A phenylalanine on a helix of coenzyme PQQ synthesis protein D (PqqD), from Sphingomonadaceae, marked the target site, amid nonpolar side chains, a few acidic ones and a neighboring strand. The binder was a 115-residue nanobody. All structures here were modeled, and every effect on binding should be read as a prediction rather than a measurement.

Target sequence: MIVRKQGDWLTASVGDEVLMMSADHGTYVGLNAVGARIWTLLDEIDDREDLCARLCEEFTVTPEVCAREVTMFLDALAAQGAIISEPSGGRSP

Starting nanobody: QLQLVESGGGLVQAGGSMRLSCAASRNKELMINGWHRQAPGKQRELVAKILYDNPTYADSVKGRFTISRDNTKNTVYLQMNSLKVEDTAVYYCAAHQPFMNREYWGQGTQVTVSS

Predicted complex (target, then binder):
């Protein structure tokens, strides 16, 4: 699963949390500290499985819980128009 | 849309016990995270929250209330013991989207504790 950021979102930090605001949709999304970290990681990582692996390294969480919650989070971001998901090709680098 | 179903409320005498349940019907975006309550004329207040397996309680209910989770059913329970008249309120379960700071609410269930 390939995940990319989509839309023009302005971000503002409030402590370790982030408020995302979209002029295109007139909507906002509030991210807690872990959500804000994931949003930053999406600039480096575009594969859902790789994202989950990185989060398991950074946080004390089981792979099952991480995969479930990341999937729920990405689904919510997609519903807000903040990301787009594509099937991974079968390509090797 | 959000589908939180609260159950277990009703009338109980002071000193009694009651168990509330909250279930989400297959909402892939939401996790049930706890219970709040609102007494007549008061603001809604946190009662109990559960993050993964780590519960947090309001001081007024510590030692009397227990929150638990059944992950296989996406169901959260609130066991309320040693109930007091002051516990009379509408009890709301809350859910959140993972890694976001917005909460969603159920319709509420009335708990009435008579002396």
């Amino acid at each position: 699963m390939i995940v990319r950021k989509q839309g023009d979102w302005l971000t503002a930090s409030v402590g370790d949390e982030v408020l995302m605001m979209s002029a295109d949709h007139g909507t906002y999304v509030g991210l807690n500290a872990v959500g804000a970290r994931i949003w930053t990681l999406l600039d480096e990582i575009d594969d859902r499985e790789d994202l989950c692996a990185r989060l398991c390294e950074e946080f004390t969480v089981t792979p099952e819980v991480c995969a479930r919650e990341v999937t729920m989070f990405l689904d919510a971001l997609a519903a807000q128009g903040a990301i787009i998901s594509e099937p991974s090709g079968g390509r090797s680098p | 849309q959000l589908q939180l179903v609260e159950s277990g409320g009703g009338l109980v005498q002071a000193g009694g016990s009651m168990r509330l349940s909250c279930a989400a019907s297959r909402n892939k975006e939401l996790m049930i995270n706890g219970w709040h309550r609102q007494a007549p004329g008061k603001q809604r207040e946190l009662v109990a929250k559960i993050l993964y397996d780590n519960p947090t309680y309001a001081d007024s209910v510590k030692g009397r209330f227990t929150i638990s989770r059944d992950n296989t059913k996406n169901t959260v329970y609130l066991q309320m013991n040693s109930l007091k008249v002051e516990d009379t309120a509408v009890y709301y379960c809350a859910a959140h989207q993972p890694f976001m700071n917005r909460e969603y609410w159920g319709q509420g269930t009335q708990v009435t504790v008579s002396s």

Numbering runs sequentially along each chain, without an antibody scheme. The starting design served as the first running best.

The first variant changed F to K at position 99, in the binder's CDR3 loop. F99 had nestled among the target's V34, G35, I38, E69, V70 and F73, with a hydrogen bond between its backbone and that of target N32. Put simply, lysine was predicted to make the binder stick far less tightly. No reliable pose emerged, but burying a charge in this largely nonpolar pocket was probably costly.

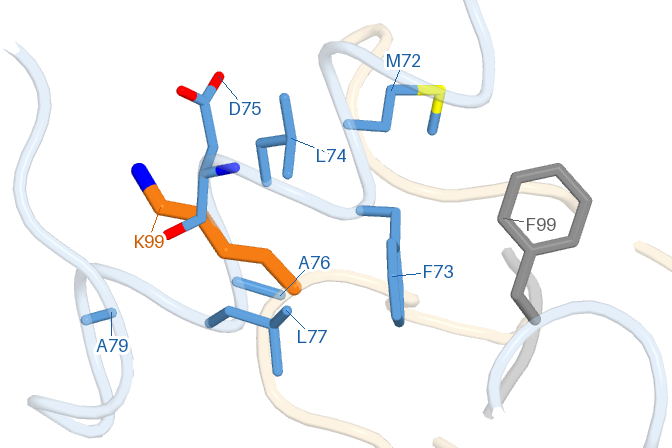
F to K at position 99, laid onto the earlier pose, with the old side chain gray, the new one orange and target residues, including M72, F73 and A76, blue. In every panel, a dashed line is a polar contact in that particular model; the text counts only contacts that most of the models share.

Another variant changed F to L at position 99, putting a branched side chain where the ring had met target I38 and F73. If the binder took on leucine, its engagement was expected to be impaired. Its placement was uncertain, though nonpolar character alone appeared insufficient.

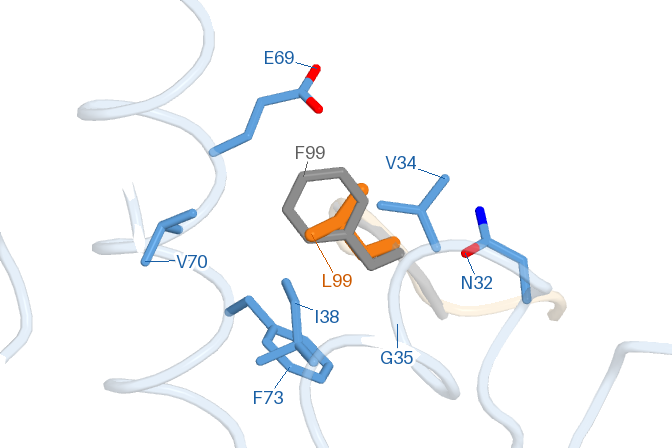
F to L at position 99, with target V34, I38, V70 and F73.

Three replacements came together: E to M at position 29 and M to Y at position 31, both in CDR1, and M to W at position 100 in CDR3. Binder E29 had grazed the target helix around D75, M31 had rested on its E69 and M72, and M100 had covered target V29, L31, F73, A76 and L77. For this variant, predicted affinity declined sharply. The pose was unresolved. Larger rings may have crowded the interface, but no single replacement could be blamed.

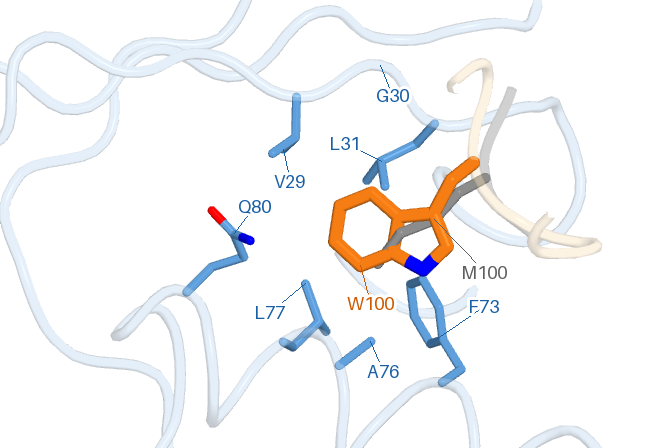
M to W at position 100, with target V29, L31, F73 and L77.

Changing F to G at position 99 removed the side chain that had filled the pocket beside target F73. With glycine, the binder was expected to bind about as tightly, and F99 was retained. The backbone bond to target N32 survived, binder M100 added another to N32, and binder Y52 and N101 reached target V61 and L31, respectively. A more flexible loop may have compensated for the vacated pocket.

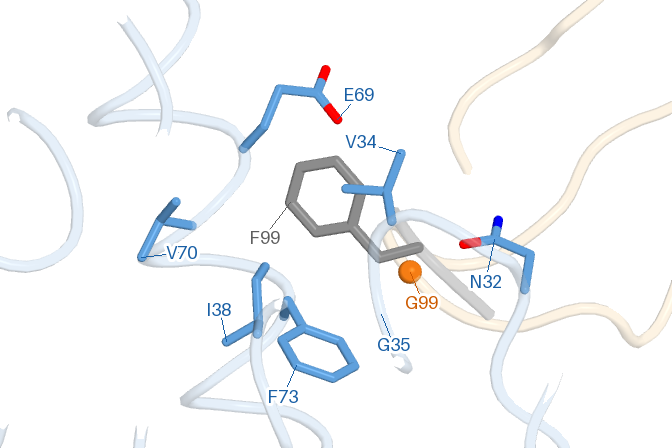
F to G at position 99, with target N32, V34, I38 and F73.

Next came P to H at position 98, where the CDR3 proline had leaned against target E69 and M72. The prediction classed this variant as affinity-reducing. Its contacts could not be assigned, but proline's compact ring may have fitted the helix better than histidine could.

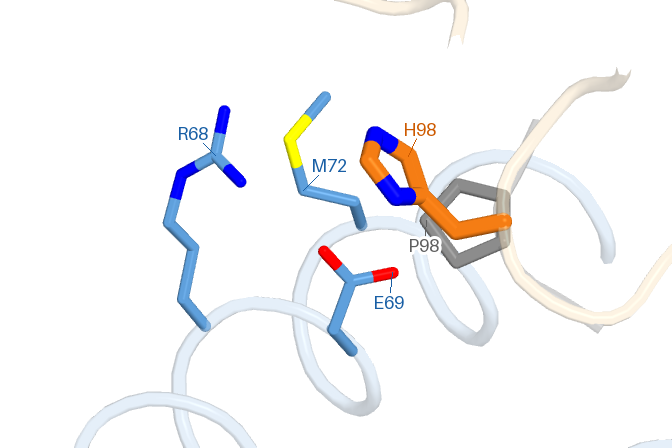
P to H at position 98, with target R68, E69 and M72.

One variant combined L to M at position 30, F to W at position 99 and M to L at position 100. Binder L30, in CDR1, had only brushed target M72, while F99 and M100 had both met target F73. Carrying all three, the binder was computed to be impaired relative to the running best. No dependable pose resulted. All three stayed hydrophobic, suggesting a problem of shape that could not be traced to one position.

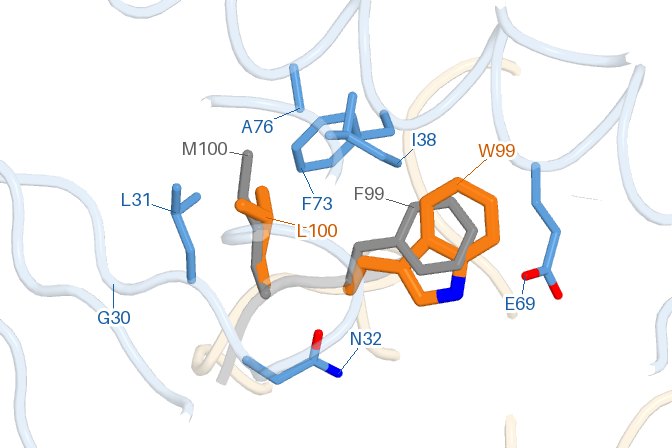
F to W at position 99 and M to L at position 100, with target L31, I38 and F73.

Another combined K to N at position 28, Y to G at position 52 and F to I at position 99. K28 in CDR1 had skimmed target M72 and D75. Y52 in CDR2 had lain against target V65 and E69, hydrogen-bonding to the latter, and F99 had occupied the pocket. Put simply, the trio was predicted to make the binder stick much less tightly. The model gave no clear placement. Losing two aromatic rings was a plausible cause, though the effects were inseparable.

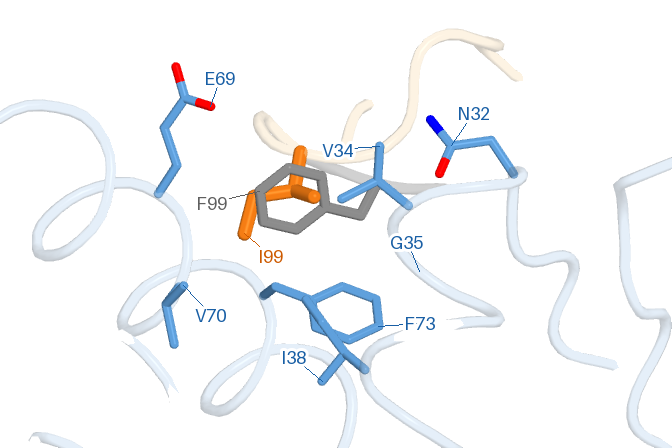
F to I at position 99, with target V34, I38, V70 and F73.

Changing P to G at position 98 removed the ring that had touched target E69 and M72. If the binder took on this glycine, its engagement was expected to be severely impaired. There was no trustworthy pose, but together with the histidine result, this suggested that proline's restricted backbone held CDR3 in shape.

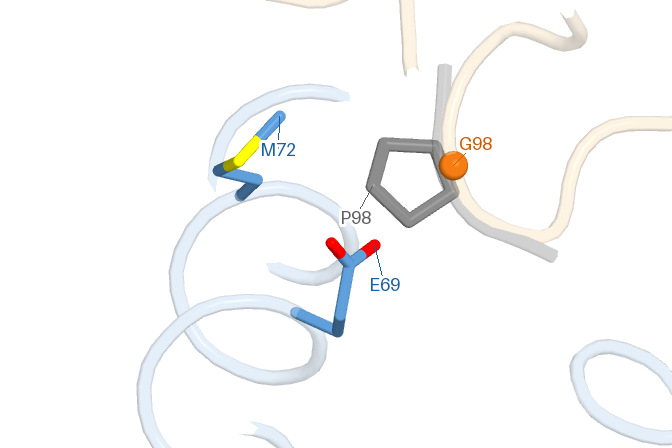
P to G at position 98, with target E69 and M72.

Changing K to E at position 28 reversed a binder charge that had lain loosely against target M72 and D75. For this variant, predicted affinity held roughly steady, and the running best stood. The glutamate only grazed M72, probably too peripheral for its charge to count.

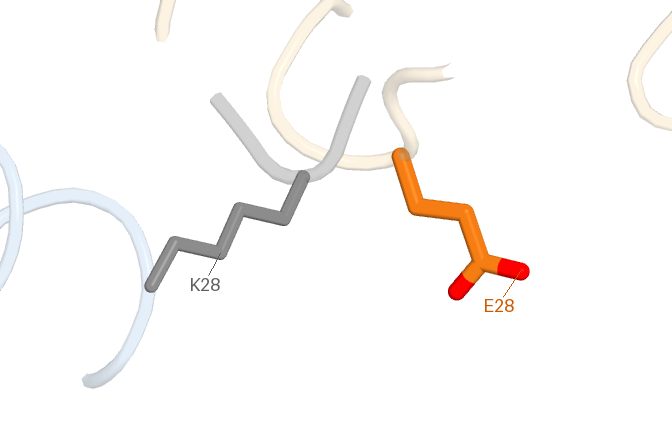
K to E at position 28, with the old binder laid onto the new pose and no target residue near enough to draw.

Then came F to R at position 99, where the ring had contacted target V34, I38 and their neighbors. With arginine, the binder was expected to bind far less tightly. Its position could not be established, but as with lysine, the pocket seemed inhospitable to a long, charged side chain.

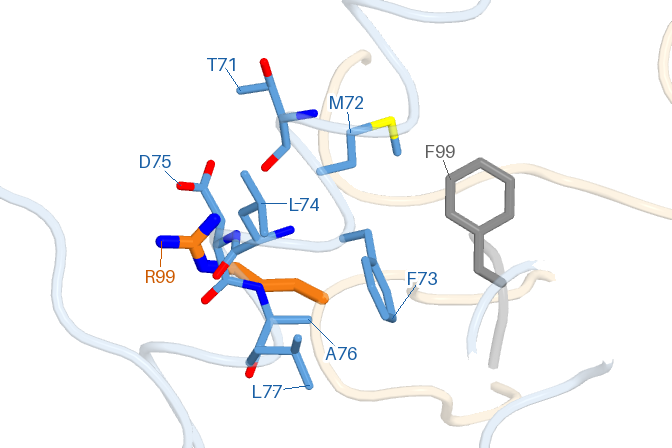
F to R at position 99, laid onto the earlier pose, with target M72, F73 and A76.

The next variant joined E to R at position 29, N to F at position 54 and N to T at position 101. Binder E29 had lightly touched target M72, D75, A76 and A79, and N54 in CDR2 had no consistent partner. N101 in CDR3 had hydrogen-bonded to target E17 and, backbone to backbone, to G30. The combination was classed as affinity-enhancing in the prediction and became the running best. R29 settled against target D75 and A76, while F54 still lacked a stable contact. T101 lost the E17 bond, kept the G30 bond and extended its packing to target L31 and N32. A positive charge near acidic D75 and a closer fit along the strand may both have helped, but neither was tested alone.

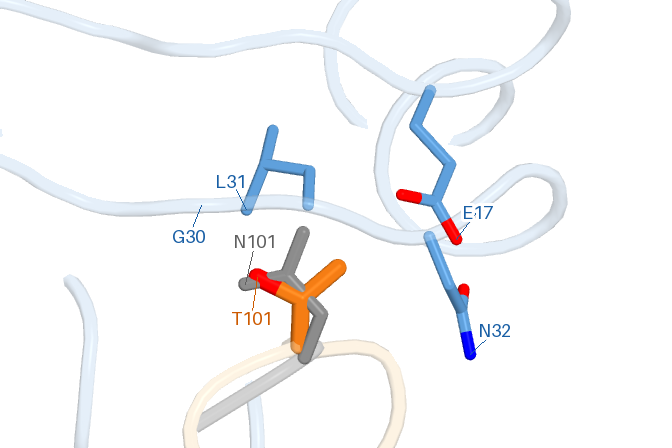
N to T at position 101, with target E17, G30, L31 and N32.

On that background came M to Y at position 31, where methionine had pressed against target E69 and M72. Carrying tyrosine, the binder was predicted to bind less well than the running best, so methionine stayed. Y31 made no lasting contact, and binder Y52 lost its hydrogen bond to target E69. The rigid ring apparently could not reproduce methionine's fit in this arrangement.

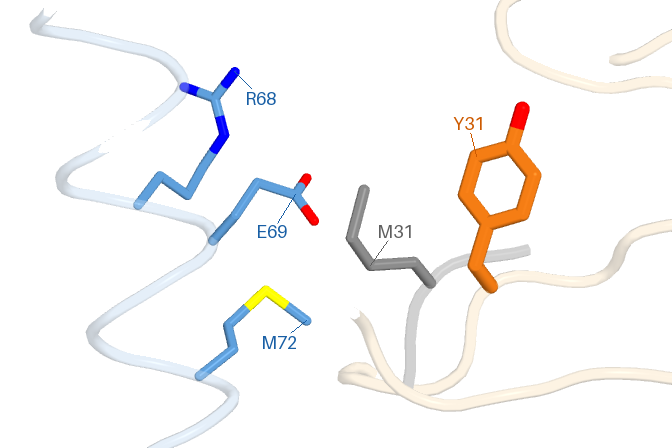
M to Y at position 31, with target R68, E69 and M72.

Changing K to I at position 28 replaced a lysine that by then only brushed target M72. Put simply, isoleucine was predicted to make the binder stick far more tightly, and this became the running best. I28 had no regular target contact to explain the result. Elsewhere, binder L30 gained target D75 and binder L51 gained target R68 and E69, while binder M31 and Y52 both let go of E69. The replacement may have acted indirectly, shifting how CDR1 and CDR2 met the helix.

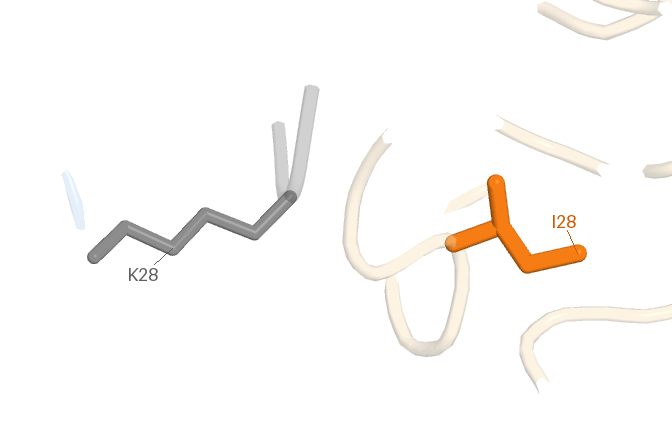
K to I at position 28, with the old binder laid onto the new pose and no target residue within drawing range.

Next was F to N at position 99, whose ring still sat among target V34, I38, E69, V70 and F73. If the binder took on asparagine, its engagement was expected to be greatly impaired. N99 kept the backbone bond to target N32 and touched V34, G35 and F73, but missed I38, E69 and V70. Binder P98 also lost E69. A polar amide probably gave up water without filling the pocket.

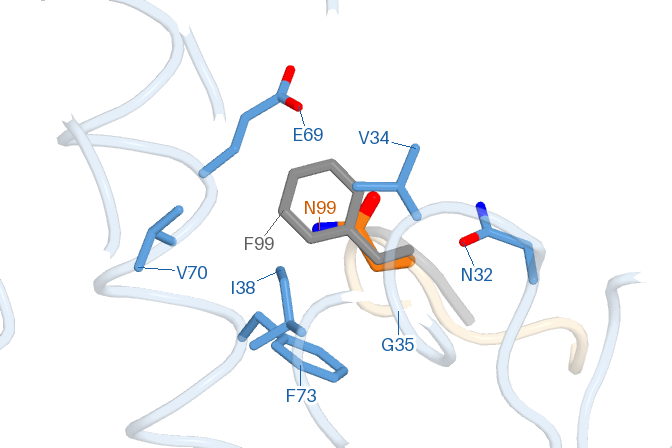
F to N at position 99, with target N32, V34, G35 and F73.

Changing L to N at position 30 altered a binder residue now resting on target D75. For this variant, computed affinity stayed about level, and leucine was kept. N30 merely skimmed target M72, binder Y52 lost a hydrogen bond it had acquired with target D75, and binder M100 gained target A76. These shifts may have been minor or offsetting.

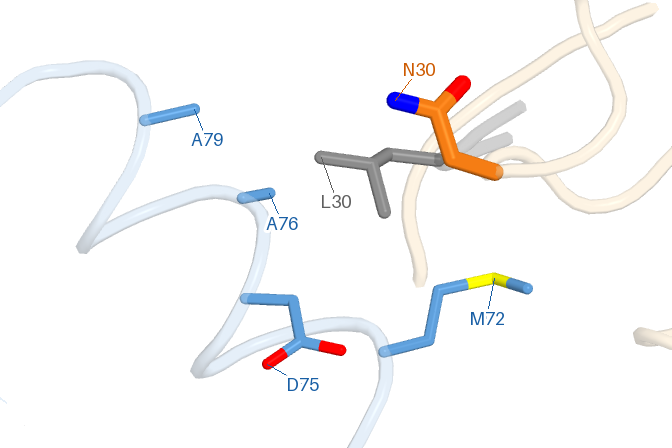
L to N at position 30, with target M72, D75, A76 and A79.

Changing Y to W at position 52 enlarged a binder side chain that had lain on target M72 and hydrogen-bonded to D75. With tryptophan, the binder was expected to bind much less tightly. W52 met target T71 and M72 without the hydrogen bond, and binder P98 lost contact with target F73. Since the preceding variant had shed that bond at little cost, the extra bulk probably contributed.

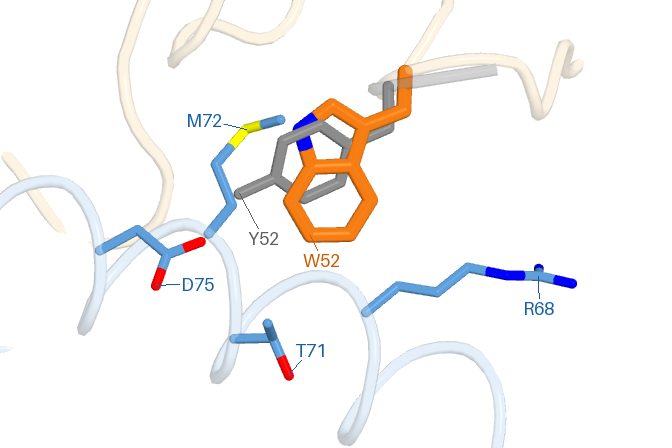
Y to W at position 52, with target R68, T71, M72 and D75.

The replacement of M to Y at position 31 was then repeated with I28 present, where methionine only grazed target M72. The prediction classed it as affinity-enhancing, and it became the running best. Y31 also just brushed M72, and binder P98 lost target F73, so the contacts did not explain the gain. Perhaps methionine, having already left target E69, had become cheaper to replace.

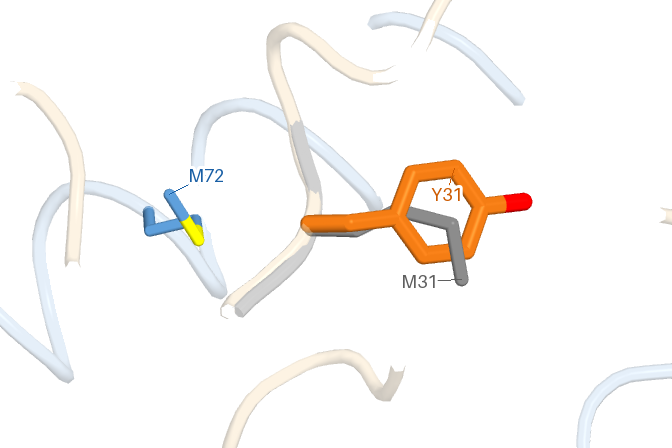
M to Y at position 31, with target M72.

That variant was the overall best, with a confidently modeled interface and predicted binding far better than the start's. It carried I28, R29, Y31, F54 and T101, and its F54 now rested on target R68.

Final nanobody: QLQLVESGGGLVQAGGSMRLSCAASRNIRLYINGWHRQAPGKQRELVAKILYDFPTYADSVKGRFTISRDNTKNTVYLQMNSLKVEDTAVYYCAAHQPFMTREYWGQGTQVTVSS

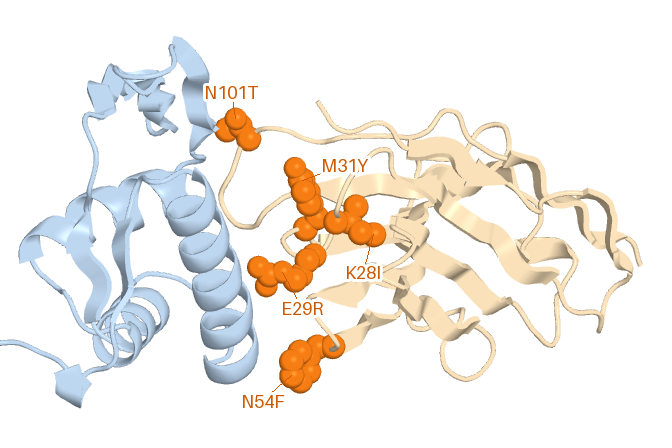
The whole final complex, with the target pale blue, the binder pale orange and side chains that differ from the start as orange spheres.

The predictions favored an interface carried by the binder's CDR3: a rigid proline at 98 against target E69 and M72, phenylalanine at 99 in the nonpolar pocket, and backbone hydrogen bonds from 99 and 101 to target N32 and G30. Flexible, nonpolar M100 covered target V29, F73 and L77, and compact T101 fitted the strand, though neither position was varied alone. In CDR2, L51 and F54 lay along the target helix, and tyrosine was preferred to tryptophan at 52. In CDR1, the predictions favored isoleucine at 28, arginine at 29 as part of a combination, and tyrosine at 31 only once I28 was present. They disfavored replacing P98 or putting a charge, an amide or even leucine at 99, where glycine was the only tolerated substitute among those tried.